Antibody Fv replacements against a glutaredoxin

The target was glutaredoxin from an unclassified Candidatus Omnitrophota: MPALTLYYRDTCPYCQKVLNHLKQANISVTMKNVETAPANREELITIGGKGQIPCLVIDGKALYESDGIVTWFKKNYKK

The starting Fv, numbered sequentially along each chain (H: heavy, L: light, with target residues unprefixed), was: VH: QVQLQQSGAELAKPGASVNLSCKASGYTFKDYSLHWVKQRPGQGLEWIGYIYPEYDKTSYNQQFKDKATLTADKSSSTAYMQLSRLTYEDSSVYYCARLEFTESDSSLGEDVWGTGTTVTVSS VL: DVLMTQIPLSLPVSLGDQASISCRSSQNLLYSGGNYYLEWYLQKPGQSPKLLIYKASNRASGVPDRFSGSGSGTDFTLKISRVEAEDLGVYYCFQNFAAPFTFGSGTKLEIK

Co-folded model of the target and the binder:
Amino acid sequence: MPALTLYYRDTCPYCQKVLNHLKQANISVTMKNVETAPANREELITIGGKGQIPCLVIDGKALYESDGIVTWFKKNYKK
Amino acid sequence: QVQLQQSGAELAKPGASVNLSCKASGYTFKDYSLHWVKQRPGQGLEWIGYIYPEYDKTSYNQQFKDKATLTADKSSSTAYMQLSRLTYEDSSVYYCARLEFTESDSSLGEDVWGTGTTVTVSS
Amino acid sequence: DVLMTQIPLSLPVSLGDQASISCRSSQNLLYSGGNYYLEWYLQKPGQSPKLLIYKASNRASGVPDRFSGSGSGTDFTLKISRVEAEDLGVYYCFQNFAAPFTFGSGTKLEIK
Repeated sequence: MPALTLYYRDTCPYCQKVLNHLKQANISVTMKNVETAPANREELITIGGKGQIPCLVIDGKALYESDGIVTWFKKNYKK
Repeated sequence: QVQLQQSGAELAKPGASVNLSCKASGYTFKDYSLHWVKQRPGQGLEWIGYIYPEYDKTSYNQQFKDKATLTADKSSSTAYMQLSRLTYEDSSVYYCARLEFTESDSSLGEDVWGTGTTVTVSS
Repeated sequence: DVLMTQIPLSLPVSLGDQASISCRSSQNLLYSGGNYYLEWYLQKPGQSPKLLIYKASNRASGVPDRFSGSGSGTDFTLKISRVEAEDLGVYYCFQNFAAPFTFGSGTKLEIK
């Protein structure tokens, strides 16, 4: 499996869509909360060019948009 | 219409607890964070915390961590805030609000506030 | 915590005046692409607060175009081009960049 990091915040409904999928599918990835640790948003901007969340970083490459992230997990994640 | 209906005024003695309610209508309650805000008489606004009802996820301002407890009942679309160990400094108007969500390019610039619940702590 | 400093605390005006209110944050509030986690609220006497500006410069639904927000980084401004009686009340800036979310101390817009 590639290195996976999810950038998120709890007040974001689109983030909650991704988090719910991970919980239902029993998936664990590195989690970086931008609401409680603002330095994580600066890190995300450096990686992907924008601080938009949710964002899944896959081997250092940013994937934005909650539906695309959920689709990626359904197609590519193997336990 | 999107509305937040808050419970009526509370009169309590020092050391007591009160429970405030905030009933949502006109939107999907479980899918948005609901925030609580304190305003002392003649003073500014203080953010207390939020609850995300779908998962009972809460976040608190540290100043209110031992004062306020946020809960929600998804079946009745109602959020609650319990204030404990009341002192005279807790006498305030307390608002619930669904605040503007800024993470979407499709944001409509909309907020919804309750009309506030006055809590008076008096001997 | 992100500190929000508002200036002035009181702004006496005559109807029709231009008004300007400043808000400074202790941290950069950048979201992305020039958008910021900075909002302006108006609380009219006896009412709940109501959103005026979000993302530093976007007017909320139903807000007249005499209200404009500007600024970047840590420095933000709300302007009212011609003050009307319905604009009187207390203005708050608010950041939702980082928990705990914080309001400025407020600016009371009042008649001279």

The complexes described here were modeled, and every binding outcome is a prediction, not a measurement.

Trial 1 made the replacement L:F101Y in CDR-L3 and was disfavored by the calculation. L:Phe101 had rested against Thr11 and Glu35 of the target. Tyrosine adds only a hydroxyl, but the variant could not be placed reliably, so the cause remained unclear. The starting Fv stayed as the working design.

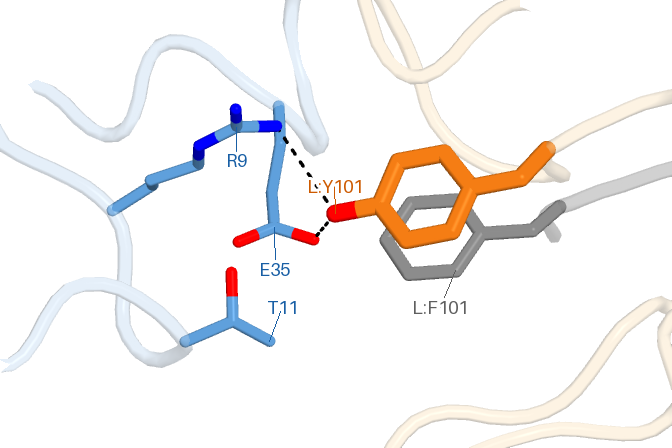
L:F101Y is shown near Arg9, Thr11 and Glu35, with the old side chain gray, the new one orange and target residues blue. Each close-up shows one of several predicted models, with close polar atoms joined by dashes; a bond that most other predictions lack is treated as absent in the text.

Trial 2 combined H:Y52K in CDR-H2 with L:A99D in CDR-L3 and was expected to be a much weaker binder. H:Tyr52 had lain against Gln16, while L:Ala99 made a backbone-to-backbone hydrogen bond with Glu35. An aspartate beside that glutamate might be repelled, but with no dependable pose and both replacements present, this was only a possibility.

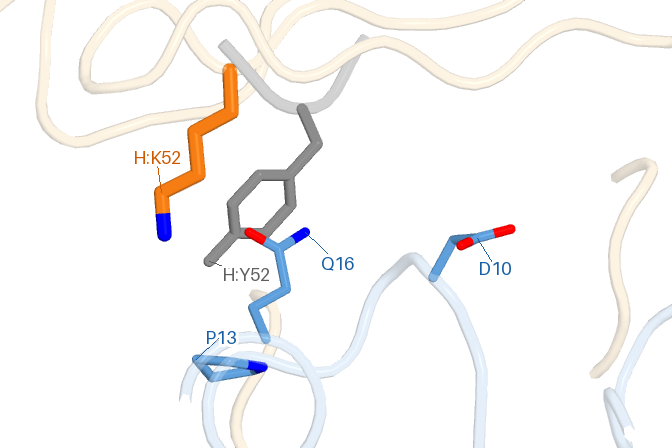
H:Y52K is shown with target Asp10, Pro13 and Gln16.

Trial 3, H:S104G in CDR-H3, was favored by the calculation. The serine had contacted Tyr14, whereas the glycine only grazed Gln52. Next door, H:Glu103 gained a hydrogen bond to the Ile53 backbone and lost its packing against Arg9, and farther away H:Tyr55 lost its hydrogen bond to Asn20. Glycine's backbone freedom may have let the loop seat its glutamate better. The replacement entered the working design.

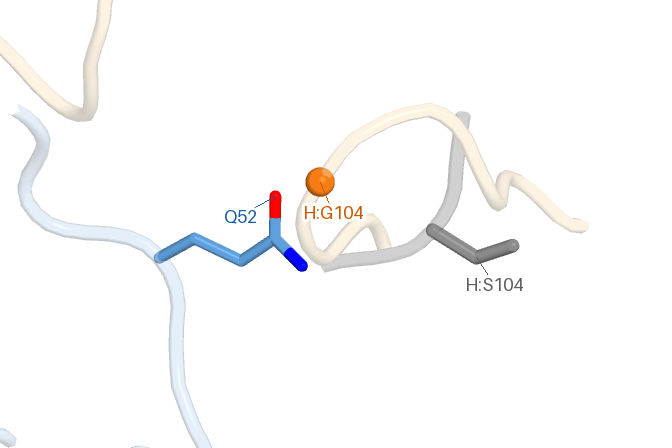
H:S104G is shown near target Gln52, with the old binder laid onto the new pose.

In trial 4, L:A98G in CDR-L3 was expected to hurt. The alanine had sat against Pro38, and glycine kept only faint contact with Pro38 and Glu35. Removing the methyl group probably cost a small nonpolar fit against the proline ring, and it may also have loosened the loop.

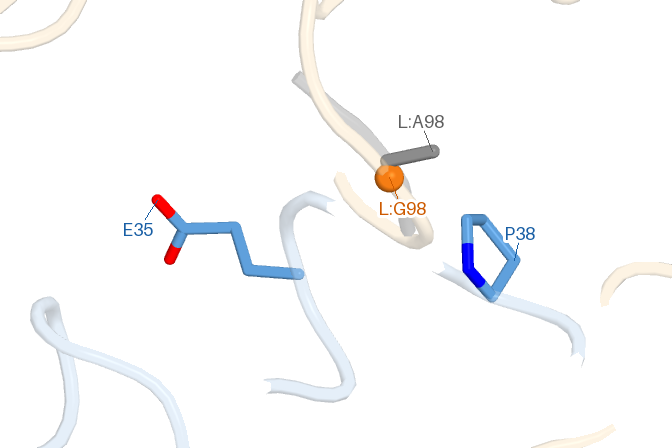
L:A98G is shown beside target Glu35 and Pro38.

Trial 5 paired H:S33R in CDR-H1 with L:Y31W in CDR-L1, and the calculation strongly disfavored it. H:Ser33 had just reached Thr11, and L:Tyr31 had leaned on Arg41. Both new side chains were larger, which made crowding plausible, but the modeled complex was too uncertain to show it.

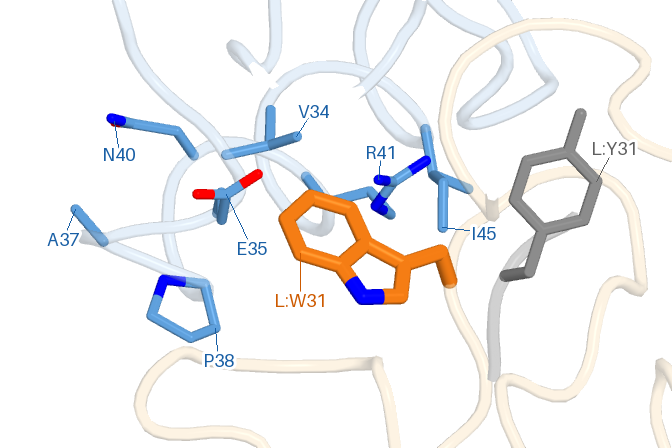
L:Y31W is shown near target Pro38, Arg41 and Ile45, with the variant laid onto the earlier design's pose.

Trial 6 brought together H:E103D in CDR-H3 and L:F97Y and L:F101Y in CDR-L3, and a weaker binder was expected. H:Glu103 had formed a salt bridge with Arg41 and a hydrogen bond to the Ile53 backbone. The shorter aspartate stayed against Cys12 and Ile53 but gave up those bonds and paired with Arg9. L:Tyr97 met Arg41 in place of Pro38, and L:Tyr101 added hydrogen bonds to Thr11 and Glu35, while H:Tyr50 lost packing against Glu35 and L:Ala98 against Pro38. The acid's reduced reach was a possible cause, though it was not tested alone.

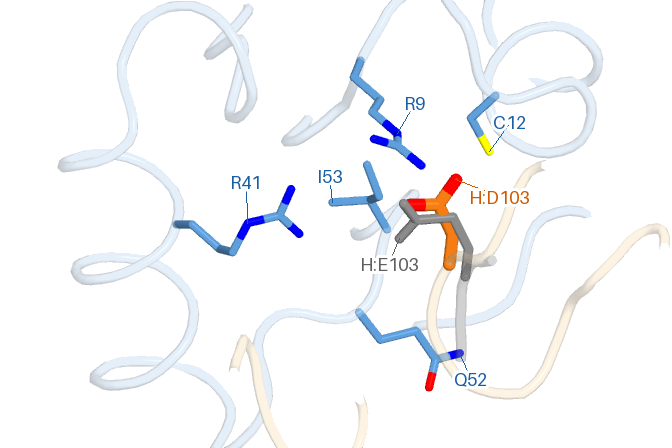
H:E103D is shown among target Arg9, Cys12, Arg41, Gln52 and Ile53.

Trial 7 placed H:Y55S and H:K57T in CDR-H2 and left predicted binding about unchanged. The tyrosine had covered Gln16 and Asn20, whereas serine scarcely reached Gln16. Threonine still touched Asp10 but could not keep the lysine's salt bridge, and H:Ser33 settled against Thr11. Neither the ring nor the charge pair appeared essential, perhaps because water readily satisfies these polar target residues. The working design was left as it was.

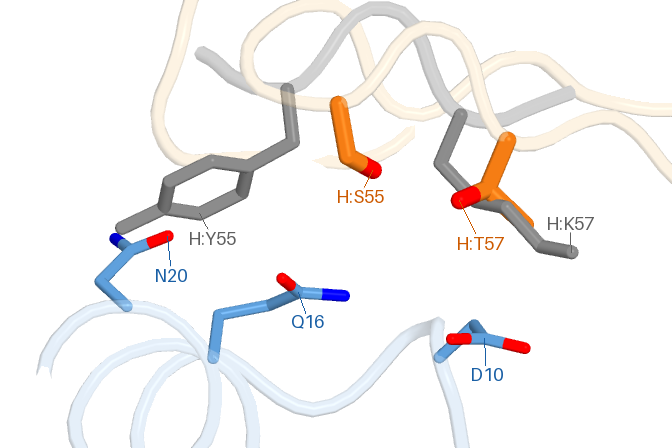
H:Y55S and H:K57T are shown with target Asp10, Gln16 and Asn20.

Trial 8 combined H:Y55H in CDR-H2, L:Y31L in CDR-L1 and L:F97Y in CDR-L3 and was expected to be a stronger binder. H:His55 hydrogen bonded to Gln16 and Asn20, where tyrosine had only rested against them. L:Leu31 gave up the old ring's close contact with Arg41 and merely brushed Arg41, Gly51 and Gln52. L:Tyr97 kept Pro38, took up contact with Arg41 and hydrogen bonded to Glu42. Better pairing of polar groups may explain the gain, although no single replacement could be credited. All three were carried forward.

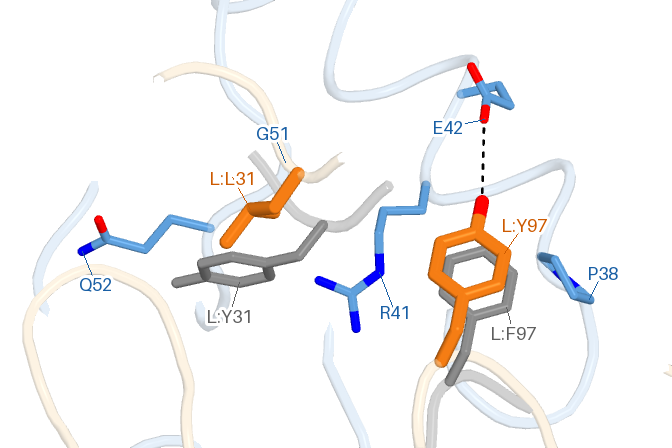
L:F97Y and L:Y31L are shown with target Pro38, Arg41, Glu42, Gly51 and Gln52.

Trial 9 restored two starting residues through H:H55Y and H:G104S, which was expected to hurt. The tyrosine lay against Gln16 without histidine's hydrogen bonds to Gln16 and Asn20. The serine gained a hydrogen bond to Gln52, but nearby H:Phe101 lost contact with Thr11 and Cys12. The result agreed with trials 3 and 8 without separating the two positions.

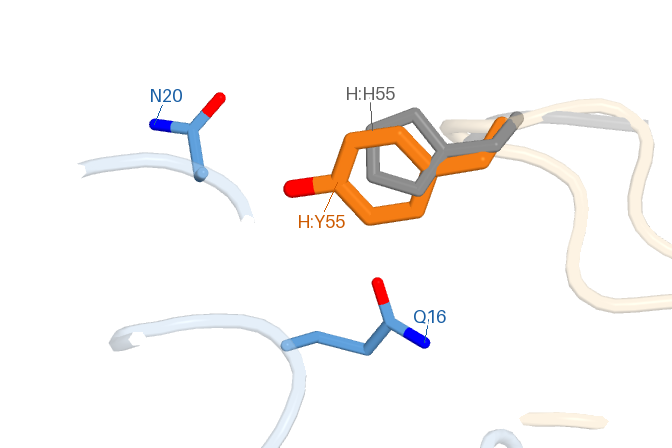
H:H55Y is shown beside target Gln16 and Asn20.

Trial 10 made H:T102A and H:S106K in CDR-H3, and the calculation favored the pair. Neither H:Thr102 nor H:Ala102 held a steady target contact, and the lysine lay against Tyr14 as the serine had. Thr11 lost contact with H:Phe101 and gained it with L:Phe101. These contacts did not explain the improvement. Both replacements joined the working design.

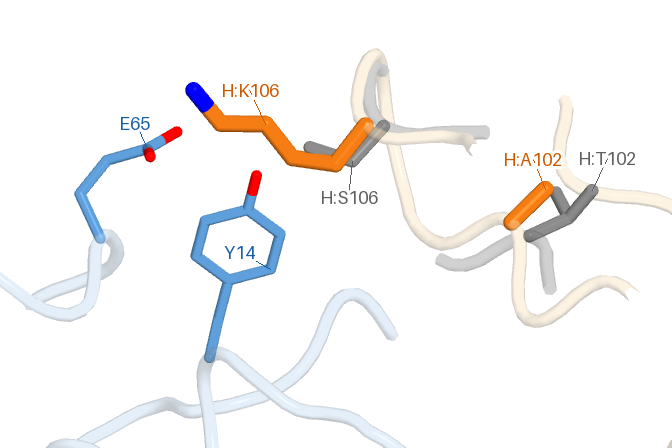
H:S106K and H:T102A are shown with target Tyr14 and Glu65.

In trial 11, H:F101Q in CDR-H3 with L:G33R in CDR-L1 was expected to give a weaker binder. H:Phe101 had nestled against Pro13 and Tyr14, whose rings suit an aromatic partner, while glutamine only skimmed Thr11 and Pro13. L:Arg33, like the glycine, found no steady partner. Light-chain gains at Arg41, Ile45 and Gly51 did not compensate, and the lost ring seemed the likelier cause.

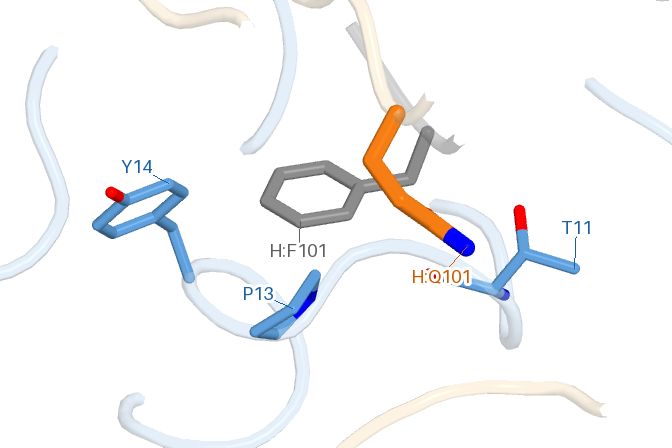
H:F101Q is shown near target Thr11, Pro13 and Tyr14.

Trial 12 joined H:L108T in CDR-H3 to L:A99L in CDR-L3 and was strongly disfavored by the calculation. L:Leu99 kept the backbone hydrogen bond with Glu35 and added packing against it, while H:Tyr50 and L:Phe101 lost theirs. Neither H:Leu108 nor H:Thr108 steadily touched the target. H:Leu108 may have supported the loop from within the antibody, but the target contacts did not account for so large a drop.

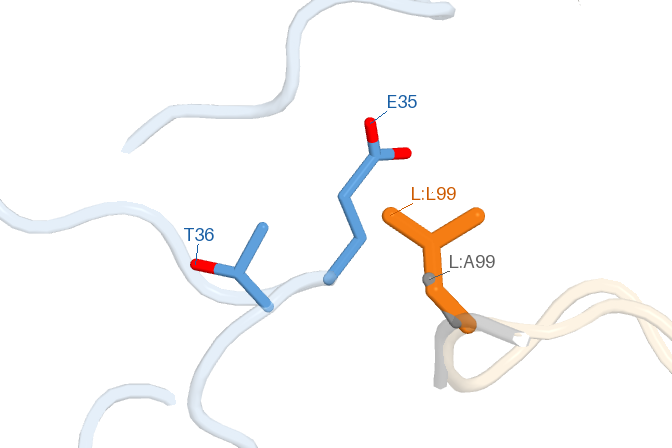
L:A99L is shown beside target Glu35 and Thr36.

Trial 13 combined H:F101P in CDR-H3 with L:A99L and L:F101Y in CDR-L3 and was expected to hurt considerably. The proline kept Pro13 but lost Tyr14. L:Leu99 again lay against Glu35, and L:Tyr101 hydrogen bonded to Arg9, Thr11 and Glu35. Meanwhile H:Tyr50 lost its hydrogen bond and packing with Glu35, and H:Glu103 lost its salt bridge to Arg41. The new polar bonds may have come at the expense of established ones, and proline may have constrained the heavy-chain loop.

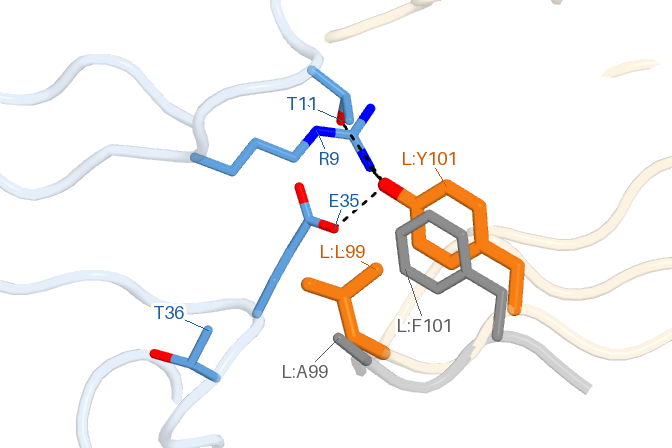
L:F101Y and L:A99L are shown with target Arg9, Thr11, Glu35 and Thr36.

Trial 14, L:G33Y in CDR-L1 with L:F101L in CDR-L3, was expected to be a far weaker binder. L:Tyr33 made no steady target contact. L:Leu101 lost the phenylalanine's fit against Thr11 and Glu35 and only grazed Arg9. Despite new hydrogen bonds from L:Leu31 and L:Asn96, the result suggested that a branched aliphatic side chain could not stand in for the flat ring, though L:G33Y may have contributed.

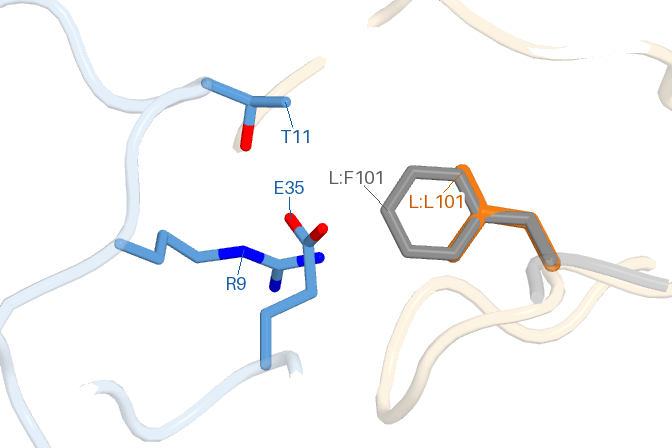
L:F101L is shown near target Arg9, Thr11 and Glu35.

Trial 15 paired H:Y52E in CDR-H2 with H:F101I in CDR-H3, and the calculation disfavored it. The glutamate kept the tyrosine's contact with Gln16, while the isoleucine met Arg9 and Thr11 in place of Pro13 and Tyr14. The loss of either aromatic surface, or an added negative charge in the neighborhood of Asp10, could have been responsible.

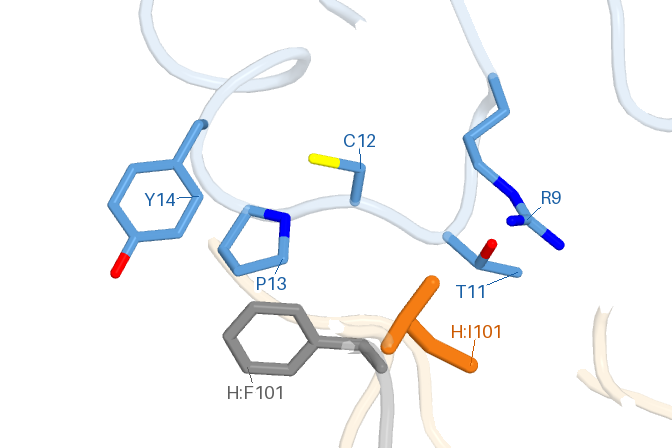
H:F101I is shown among target Arg9, Thr11, Cys12, Pro13 and Tyr14.

Trial 16 made H:F101P alone, and it was expected to hurt greatly. Proline again touched Pro13 without reaching Tyr14. This replacement was therefore enough for a large predicted loss without the light-chain changes of trial 13. Because variants with glutamine or isoleucine here also lost Tyr14 yet fared less badly, proline's restricted backbone probably added to the cost.

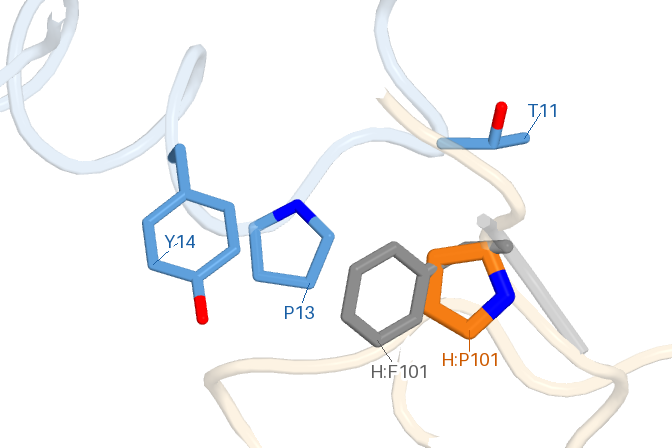
H:F101P is shown with target Thr11, Pro13 and Tyr14.

In trial 17, H:Y52K in CDR-H2 with H:F101T in CDR-H3 was disfavored by the calculation. The lysine kept contact with Gln16, reached Asp10, and hydrogen bonded to Gln16 and the Asp10 backbone. The threonine held Pro13 but not Tyr14. The added polar bonds apparently did not make up for the two rings removed, whose separate contributions remained unknown.

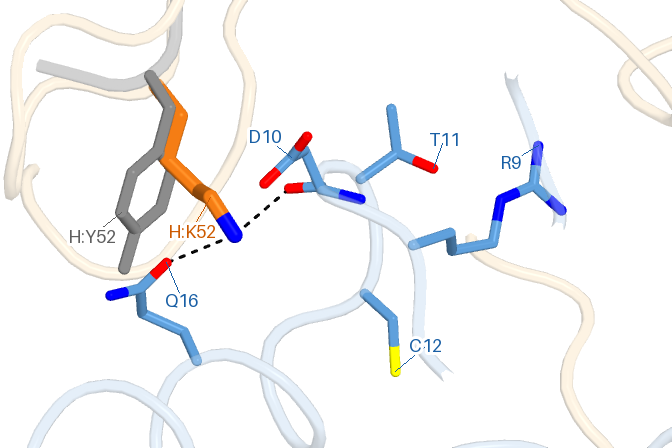
H:Y52K is shown with target Arg9, Asp10, Thr11, Cys12 and Gln16.

Trial 18 combined L:Y37L in CDR-L1 with L:A99L in CDR-L3 and was expected to help. L:Tyr37 had lain against Arg41 and hydrogen bonded to it, whereas leucine only brushed Arg9 and Arg41. L:Leu99 kept its backbone bond and added packing against Glu35, which H:Tyr50 lost. In CDR-H3, H:Phe101 moved from Pro13 and Tyr14 to Arg9 and Thr11, and H:Ala102 took up Tyr14. The smaller L:Leu37 may have made room for this shift. Since L:A99L had also appeared in two strongly disfavored variants, it could not be credited alone. Both replacements entered the working design.

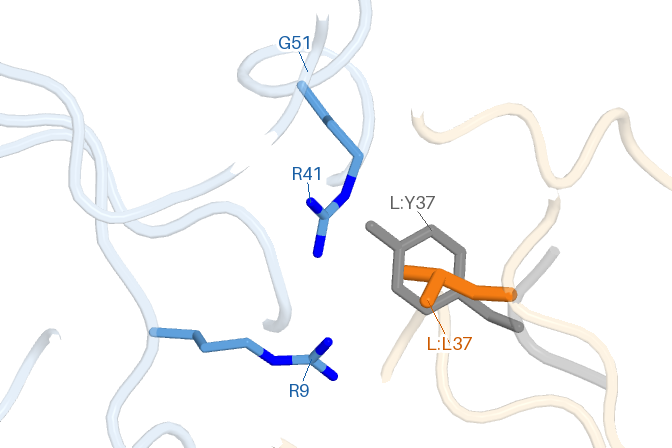
L:Y37L is shown near target Arg9, Arg41 and Gly51.

The best design overall carried H:Y55H, H:T102A, H:S104G, H:S106K, L:Y31L, L:Y37L, L:F97Y and L:A99L. Its interface was modeled with confidence, and it was expected to be a much stronger binder than the starting Fv. Its sequence was: VH: QVQLQQSGAELAKPGASVNLSCKASGYTFKDYSLHWVKQRPGQGLEWIGYIYPEHDKTSYNQQFKDKATLTADKSSSTAYMQLSRLTYEDSSVYYCARLEFAEGDKSLGEDVWGTGTTVTVSS VL: DVLMTQIPLSLPVSLGDQASISCRSSQNLLLSGGNYLLEWYLQKPGQSPKLLIYKASNRASGVPDRFSGSGSGTDFTLKISRVEAEDLGVYYCFQNYALPFTFGSGTKLEIK

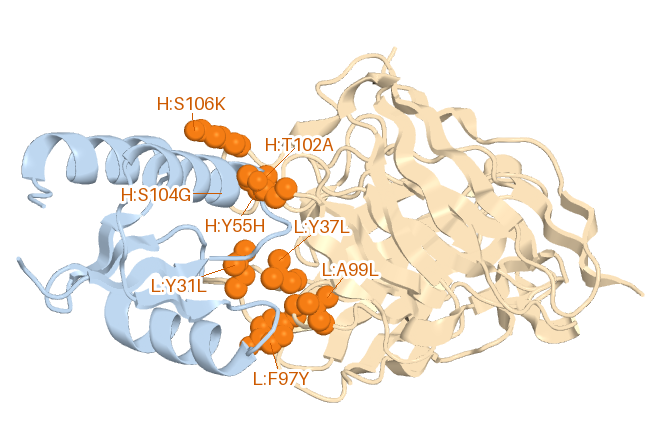
The whole final complex is shown with the target pale blue, the binder pale orange and the side chains that differ from the start as orange spheres.

The predictions favored a CDR-H3 that presented a long acidic side chain to the target's arginines. In the final model, H:Glu103 formed salt bridges with Arg9 and Arg41 and hydrogen bonded to the Ile53 backbone, with glycine preferred over serine beside it. H:Phe101 covered Arg9 and Thr11, and every variant that replaced it was disfavored, those with proline most severely. H:Ala102 and H:Lys106 met Tyr14, and the lysine paired with Asp67, although it also lay close to the like charge of Lys17.

Around Thr11, Glu35 and Pro38, the predictions favored close packing with a few well-placed hydrogen bonds. L:Phe101 and H:Tyr50 set their rings against Thr11, H:Tyr50 and the L:Leu99 backbone bonded to Glu35, L:Ala98 touched Pro38, and L:Tyr97 spanned Pro38 and Arg41. Elsewhere, the L:Leu31 backbone bonded to Gly51, H:Tyr52 rested on Gln16, and H:His55 offered polar partners to Gln16 and Asn20. Heavy-chain positions 55 and 57 also tolerated small polar residues.

The calculation argued most directly against H:F101P, L:A98G and L:F101Y, each tested alone. With less certainty, because they came in combinations, it argued against shortening H:Glu103, replacing H:Tyr52 with a charged residue, putting an acid beside Glu35, exchanging L:Phe101 for leucine or H:Leu108 for threonine, and adding bulk at heavy-chain position 33 or light-chain position 31. Extra hydrogen bonds were not enough to make a variant a stronger predicted binder.